Nanobody mutants against a cyclophilin-like protein

The target is a cyclophilin-like domain-containing protein from Pseudomonadota.

Target sequence: MQIAVKFDDQTIIAELEDNATSRDLLAQLPLTLSFEDYHATEKIAYPPRKLATSEAPDGYDPSVGTIAYYAPWGNIALFYKDFGYSKSLVNLGRIVSGLDALAKARTFKATVERVTD

Starting nanobody, numbered sequentially along the chain: DVQLVESGGGLVQAGGSLRLSCAASGFTFSDSFMYWGRQAPGKGREWVSGINWDGDDKAYASSVKGRFTISRDNAKNTLYLQMNNLKPEDTALYYCAKIVLVDVDGVWYRGKDYWGQGTQVTVSS

The predicted pose of the binder on its target:
């Protein structure tokens, strides 16, 4: 299952994992979210409804291109640099195209939507 | 209206313990992401600890990890901070806070957080 993050003239495509947390994100789409930079490693935004995490592993070690959910704060994170293992970080999937545009962006508004056949 | 009322602060010797409480009203507490912050005199605000809606996921600043425990009781609409092995550098006004999400013309943002008035914690050496 793929999603698109569309902002300005850029489109980021991501492939989602098939898990309860990712399905809760998909159920809220389409959404328009404000993304902001966090520690020069990731862009974050807050979906309006919480995602289920009861079945998720205790944590995750994100890499360049990881999409994740940080359960304690309720934000999604799009990683464009490596980061260490993080407790309560839930893997949602990975970026398959548009990573360079993500890394160069500052604060931006994006429409997040499912990519259909 | 959102209201957050902190209590349980006081004067305590180094090595001591305190338990802070935050009584919440004016919103659905069990759907909310909550945190504690603190501010020492003449310093900026510092995030201390956060907790998700049902308490399954907790996070701590490195300066308090292993000494402080955040918890919540959704039946009583109360957030807690258990502070053990207190140090003089923990002296601050401690605030309970609620994350706010706002929809402005169809775009979701994190808005300005609600903060309580705070409860003073003073740790003597």
């Amino acid at each position: 299952m793929q999603i698109a993050v569309k902002f300005d003239d850029q489109t980021i495509i991501a492939e989602l994992e098939d898990n309860a947390t990712s399905r809760d994100l998909l159920a809220q789409l389409p959404l328009t979210l404000s993304f902001e930079d966090y520690h020069a490693t990731e862009k974050i935004a807050y979906p309006p409804r919480k995602l289920a995490t009861s079945e998720a592993p205790d944590g995750y070690d994100p890499s360049v291109g990881t999409i994740a959910y940080y359960a304690p704060w309720g934000n999604i994170a799009l990683f464009y640099k490596d980061f260490g293992y993080s407790k309560s970080l839930v893997n949602l999937g990975r970026i398959v195209s548009g990573l360079d545009a993500l890394a160069k962006a500052r604060t931006f508004k994006a429409t997040v939507e499912r990519v259909t056949d | 209206d959102v209201q957050l009322v902190e209590s349980g602060g006081g004067l305590v010797q180094a090595g001591g313990s305190l338990r802070l409480s935050c009584a919440a009203s004016g919103f659905t507490f069990s759907d909310s992401f909550m945190y504690w912050g603190r501010q020492a005199p003449g310093k900026g605000r510092e995030w201390v600890s956060g907790i998700n809606w049902d308490g399954d996921d907790k996070a701590y600043a490195s300066s308090v990890k292993g000494r402080f425990t955040i918890s919540r009781d959704n039946a009583k609409n109360t957030l807690y901070l258990q502070m053990n092995n207190l140090k003089p550098e923990d002296t601050a006004l401690y605030y309970c806070a609620k994350i706010v999400l706002v929809d402005v013309d169809g775009v979701w943002y994190r808005g300005k957080d609600y903060w309580g008035q705070g409860t003073q914690v003073t740790v003597s050496s």

All structures and binding outcomes described here are computed predictions, and none has been measured.

What does D57L do to the starting design? The binder's Asp57, in CDR2, hydrogen bonds to target Thr53 and Ser88 and rests against target Ala71, Pro72 and Ser88.

Prediction: The mutant is expected to be a stronger binder and becomes the incumbent. Leu57 gives up both hydrogen bonds and lies against target Thr53, Ala71 and Ser88. Nearby, binder Asn52 gains a hydrogen bond to target Thr53, and both it and binder Phe33 now reach target Ala71. Leucine probably suits this uncharged patch because, unlike aspartate, it costs little to remove from water.

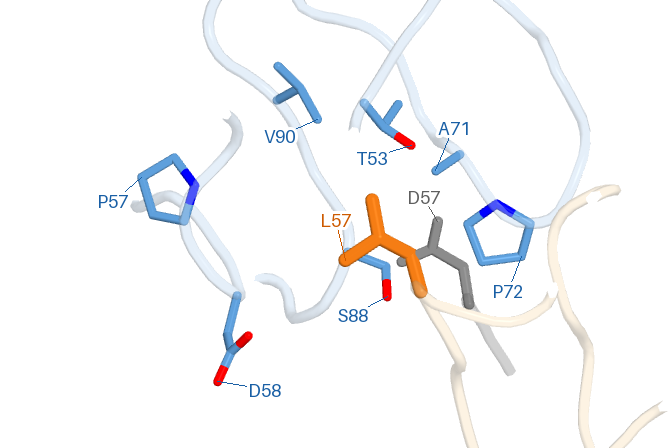
D57L, with the old side chain in gray, the new one in orange, and target residues including Thr53, Ala71, Pro72 and Ser88 in blue. These views use one predicted model apiece and draw its polar contacts as dashes; some don't hold up in repeat predictions, and the text doesn't count them.

How does L57T fare? It puts a smaller, polar side chain in place of the CDR2 leucine that touches target Thr53, Ala71 and Ser88.

Prediction: A weaker binder is expected, so Leu57 stays. Thr57 touches target Ala71, Pro72 and Ser88 but misses Thr53. Binder Asn52 loses its contact with target Ala71, while binder Arg110 picks one up with target Trp73. Threonine is neutral, so the lack of a charge seems only part of leucine's advantage, and its larger nonpolar surface probably matters too.

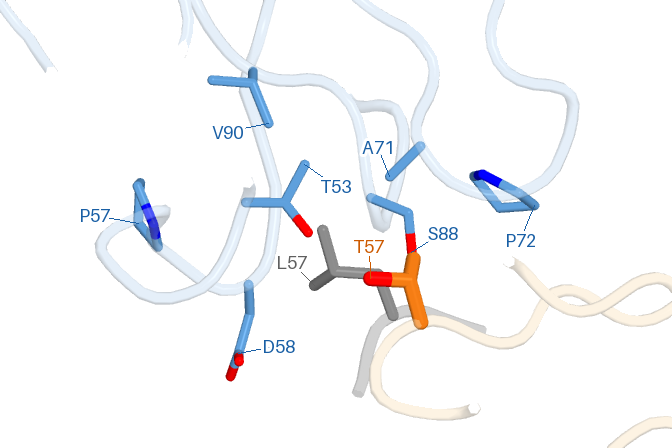
L57T, shown with target Thr53, Ala71, Pro72 and Ser88.

What happens with I99N? The binder's Ile99, in CDR3, sits against target Trp73, and asparagine is similar in size but polar.

Prediction: This mutant is expected to be a far weaker binder and is dropped. It cannot be placed reliably on the target, so its contacts are unknown. An amide may be a poor substitute for hydrocarbon beside the tryptophan ring.

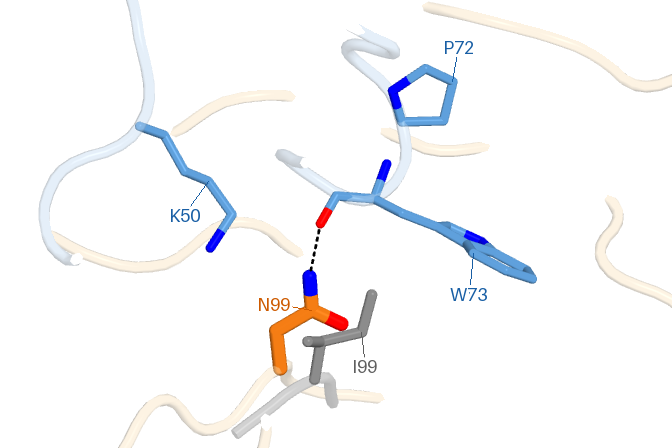
I99N, shown with target Lys50, Pro72 and Trp73.

And what of I99Y, which offers target Trp73 an aromatic ring in place of the same isoleucine?

Prediction: It too is expected to be a far weaker binder than the incumbent, and no trustworthy complex emerges. Tyrosine may be too bulky for the space. Taken together, the two changes suggest that this position needs a side chain that is both nonpolar and compact, and Ile99 remains.

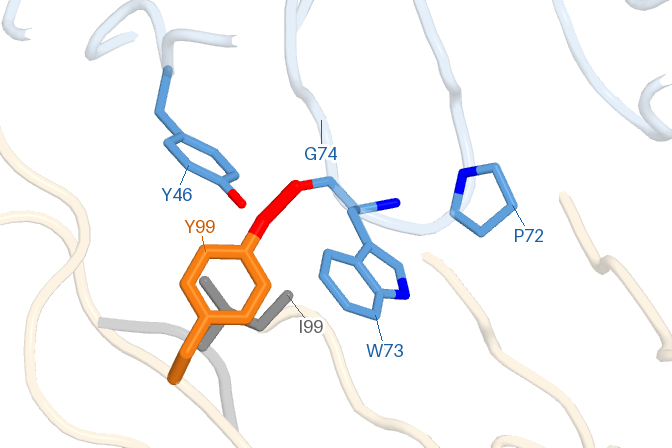
I99Y, shown with target Tyr46, Pro72, Trp73 and Gly74.

How does R110W affect the design? In CDR3, the binder's Arg110 lies against target Tyr46 and also hydrogen bonds to it.

Prediction: A much weaker binder is expected, with no dependable placement on the target, and the incumbent stands. Arginine carries a flat, hydrogen-bonding group on a flexible arm. The stiffer, bulkier tryptophan probably cannot meet the tyrosine in both ways at once.

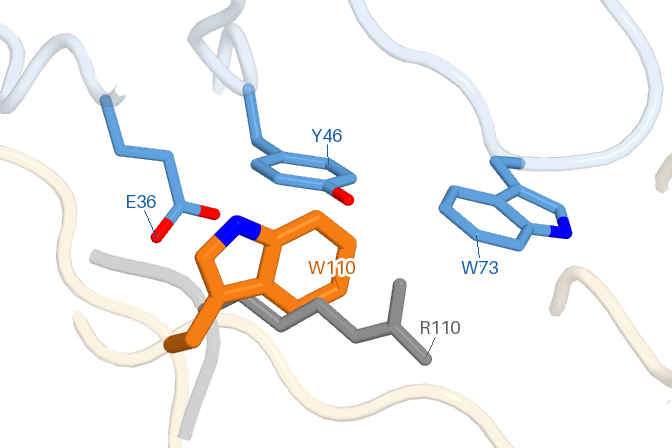
R110W, laid onto the earlier design's pose, with target Glu36, Tyr46 and Trp73.

What follows from K58N? The binder's Lys58, in CDR2, meets the target through a backbone hydrogen bond to Ser88.

Prediction: The change is expected to make a stronger binder, and it joins D57L in the incumbent. Asn58 makes backbone hydrogen bonds to both Lys87 and Ser88 of the target, and its side chain bonds to Lys87 as well. Binder Ala59 loses contact with target Pro72. The added bonds probably explain the gain, perhaps helped by the removal of a positive charge near the target's lysine.

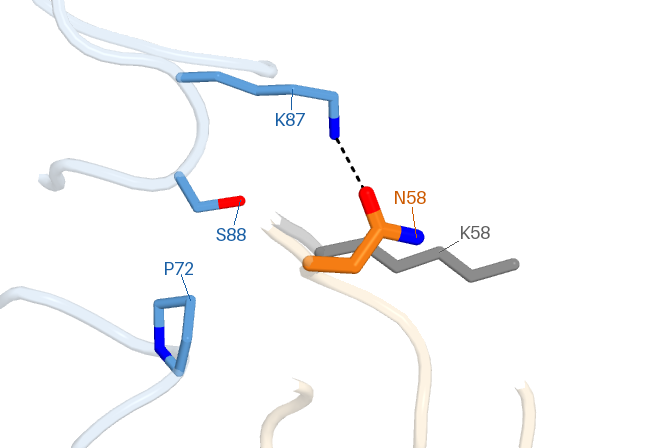
K58N, shown with target Pro72, Lys87 and Ser88.

What is the effect of D31S? It removes the charge from the binder's Asp31, in CDR1, which forms a salt bridge with target Lys50.

Prediction: The mutant is expected to bind about as well as the incumbent and is not adopted. Ser31 still touches target Lys50, though the salt bridge is gone. That bridge may be worth little overall, as is common when water competes for both charges.

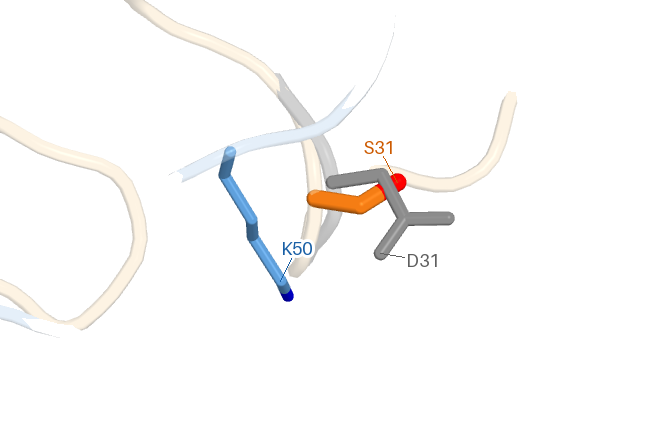
D31S, shown with target Lys50.

How does N52R turn out? The binder's Asn52, in CDR2, hydrogen bonds to target Thr53 and touches target Ala71.

Prediction: With arginine here, the nanobody is expected to be a far weaker binder, so Asn52 is kept. The modelled complex is too uncertain to read for contacts. A long, charged side chain plausibly has no room where the small amide fits against the target.

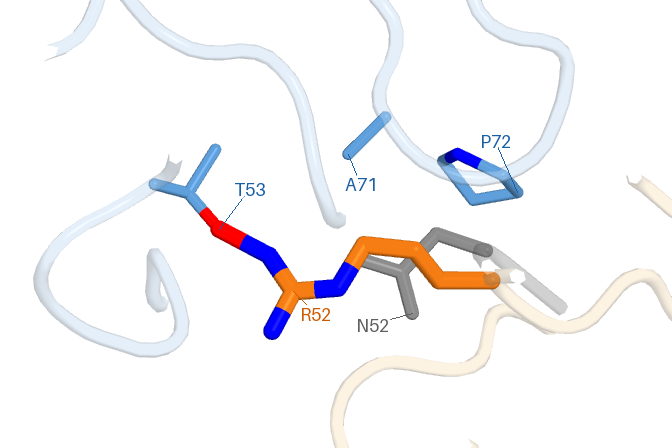
N52R, shown with target Thr53, Ala71 and Pro72.

What about D31E? It keeps the charge of the CDR1 aspartate that pairs with target Lys50 and lengthens the side chain by one carbon.

Prediction: Neither a stronger nor a weaker binder is expected, and Asp31 stays. Glu31 only grazes target Lys50. Since serine and glutamate both lose the salt bridge at no evident cost, it probably contributes little.

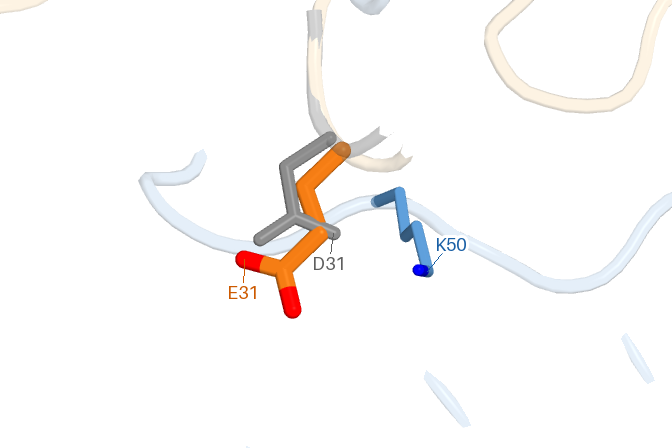
D31E, shown with target Lys50.

What does S30W do? The binder's Ser30, a small residue in CDR1, makes a backbone hydrogen bond to target Lys50.

Prediction: The result is expected to be a comparable binder, and the incumbent is unchanged. Trp30 lacks that hydrogen bond and has only marginal contact with target Lys50. The large ring seems to be tolerated without finding a useful surface to cover.

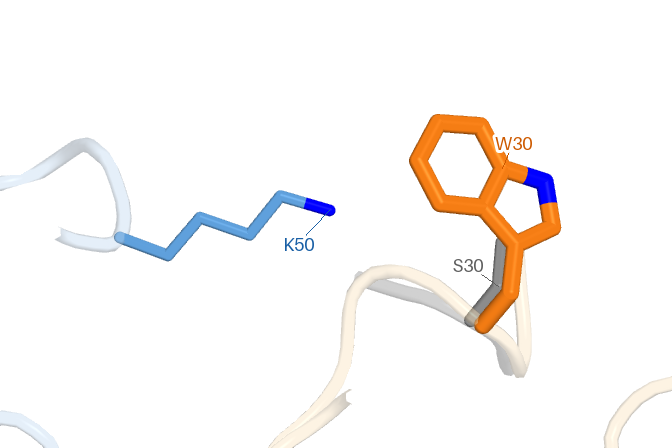
S30W, shown with target Lys50.

How does L57D fare now that Asn58 is its neighbor in CDR2? The binder's Leu57 lies against target Thr53, Ala71 and Ser88.

Prediction: The mutant is expected to be a far weaker binder, and leucine is retained. Asp57 recovers its hydrogen bonds to target Thr53 and Ser88 and touches target Ala71, Pro72 and Ser88, while binder Phe33 and Ala59 regain target Pro72. However, binder Asn52 loses its hold on target Thr53 and Ala71, and binder Asn58 loses its side-chain bond to target Lys87. Aspartate appears to make its own bonds at its neighbors' expense, so a residue is best judged together with the loop around it.

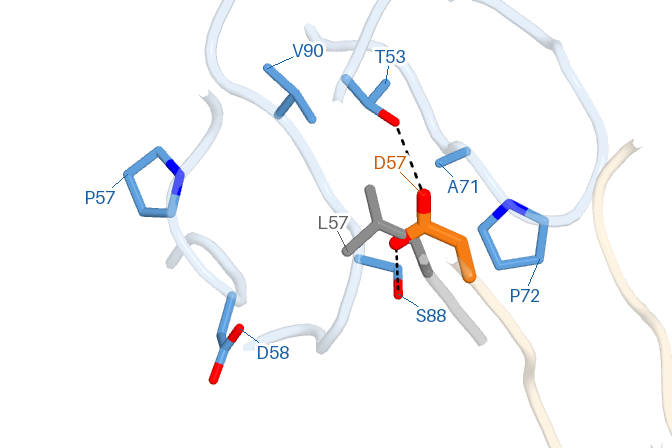
L57D, shown with target Thr53, Ala71, Pro72 and Ser88.

What comes of W108L? The binder's Trp108, in CDR3, forms backbone-to-backbone hydrogen bonds with Thr32 and Ser34 in a target strand, and it rests on target Leu33 and Pro48.

Prediction: A much weaker binder is expected, with no convincing bound arrangement, so the change is discarded. Leucine has the same backbone groups, which points to the side chain as the cause. The broad tryptophan ring probably covers target Leu33 and Pro48 in a way that also steadies the backbone pairing.

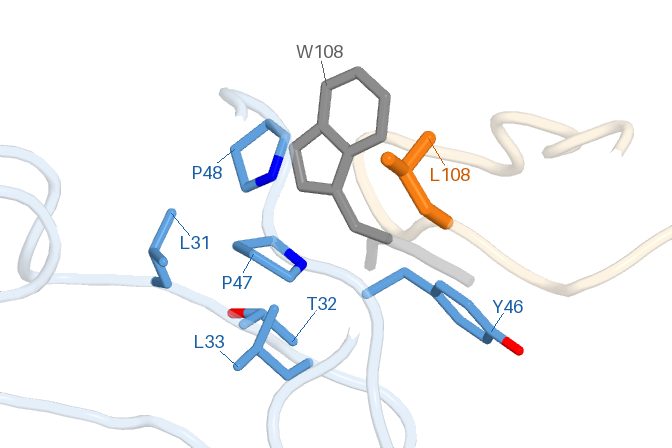
W108L, shown with target Thr32, Leu33, Tyr46 and Pro48.

What happens with D56N? The binder's Asp56, in CDR2, hydrogen bonds to target Thr53, and asparagine has nearly the same shape without the charge.

Prediction: This mutant is expected to be a stronger binder and takes over as the incumbent, carrying D57L and K58N with it. Asn56 keeps a hydrogen bond to target Thr53 and adds one to that residue's backbone. An amide can donate hydrogen bonds as well as accept them, whereas a carboxylate only accepts, and this likely makes it the better partner here.

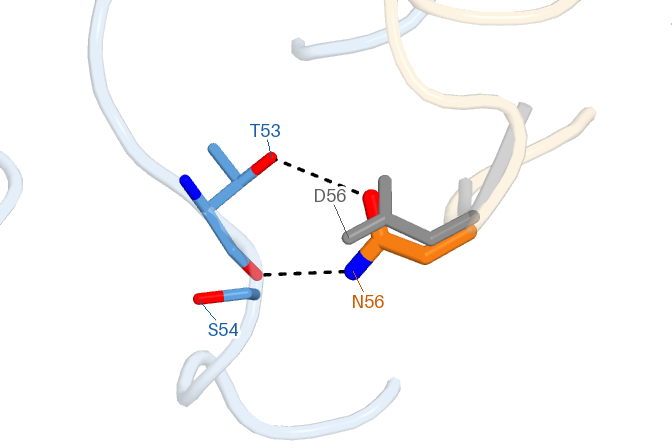
D56N, shown with target Thr53 and Ser54.

What is the effect of K112S? The binder's Lys112 lies in CDR3 and has no lasting contact with the target.

Prediction: An equivalent binder is expected, and the change is not carried forward. Ser112 does not engage the target consistently either, which probably explains why the loss of length and charge makes so little difference.

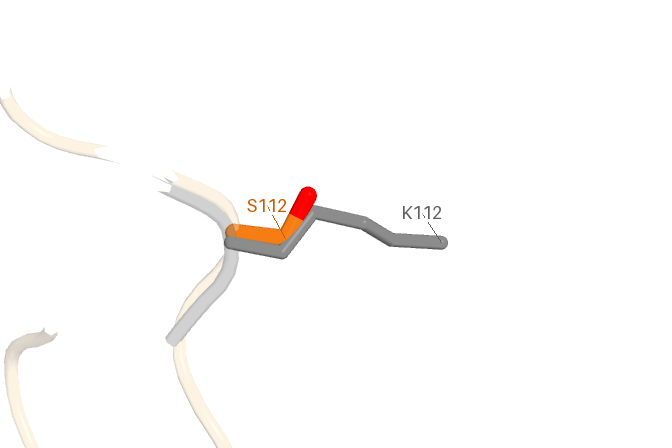
K112S, with no target residue close enough to be drawn.

How does Y109R fare? In the incumbent, Tyr109 of CDR3 brushes target Ser34.

Prediction: The mutant is expected to bind much as the incumbent does, so Tyr109 stays. Arg109 makes the same faint contact with target Ser34. Although this position falls between the binder's sensitive Trp108 and Arg110, its side chain seems to do little at the interface.

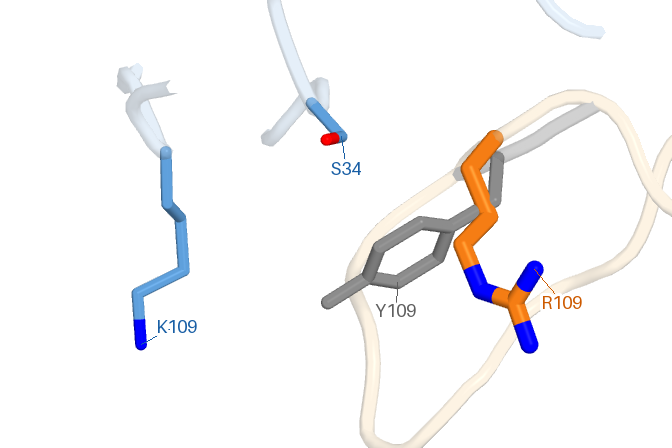
Y109R, shown with target Ser34 and Lys109.

What does L101I do? The binder's Leu101, in CDR3, sits against target Tyr46 and Pro48, and isoleucine moves the side chain's branch closer to the backbone.

Prediction: It is expected to give a binder of about the same strength, and Leu101 is kept. Ile101 still touches target Tyr46 but no longer reaches target Pro48. Nonpolar contact with the tyrosine may be enough at this position.

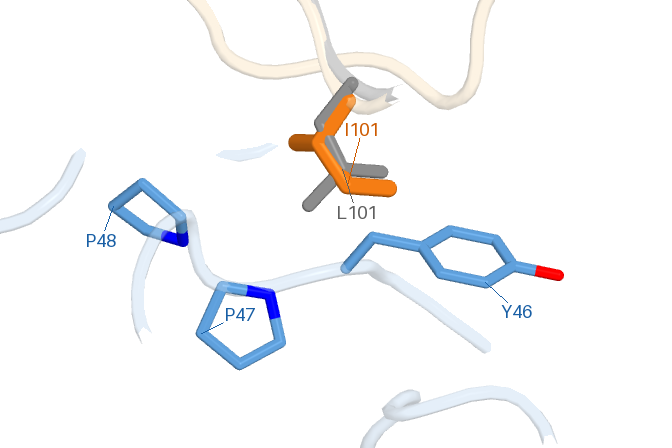
L101I, shown with target Tyr46, Pro47 and Pro48.

Which design comes out best overall? It is the incumbent carrying D56N, D57L and K58N, three adjacent changes in CDR2. It is expected to be a far stronger binder than the starting nanobody, although its interface is predicted with only moderate confidence.

Final sequence: DVQLVESGGGLVQAGGSLRLSCAASGFTFSDSFMYWGRQAPGKGREWVSGINWDGNLNAYASSVKGRFTISRDNAKNTLYLQMNNLKPEDTALYYCAKIVLVDVDGVWYRGKDYWGQGTQVTVSS

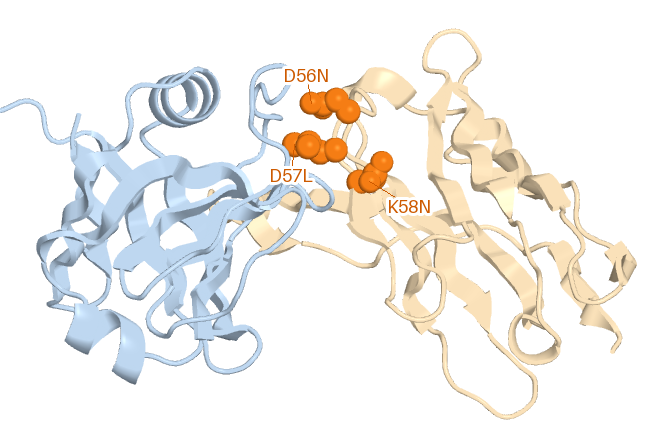
The whole final complex, with the target in pale blue, the binder in pale orange, and the side chains that differ from the start as orange spheres.

What does this target want from a binder? In CDR2, the predictions favor neutral side chains facing target Thr53, Ala71, Lys87 and Ser88. Leucine at binder position 57 supplies nonpolar contact, while asparagines at 52 and 56 hydrogen bond to target Thr53 and another at 58 bonds to target Lys87 and Ser88. At each of these four positions, the charged residue examined is predicted to bind less well.

In CDR3, they favor keeping the compact, nonpolar Ile99 against target Trp73, Arg110 against target Tyr46, and Trp108 over target Leu33 and Pro48 with its backbone paired to the target strand. Either leucine or isoleucine serves at binder position 101, and the changes tried at 30, 31, 109 and 112 make little difference. The predictions argue against giving the binder arginine at 52, aspartate or threonine at 57, asparagine or tyrosine at 99, leucine at 108 or tryptophan at 110.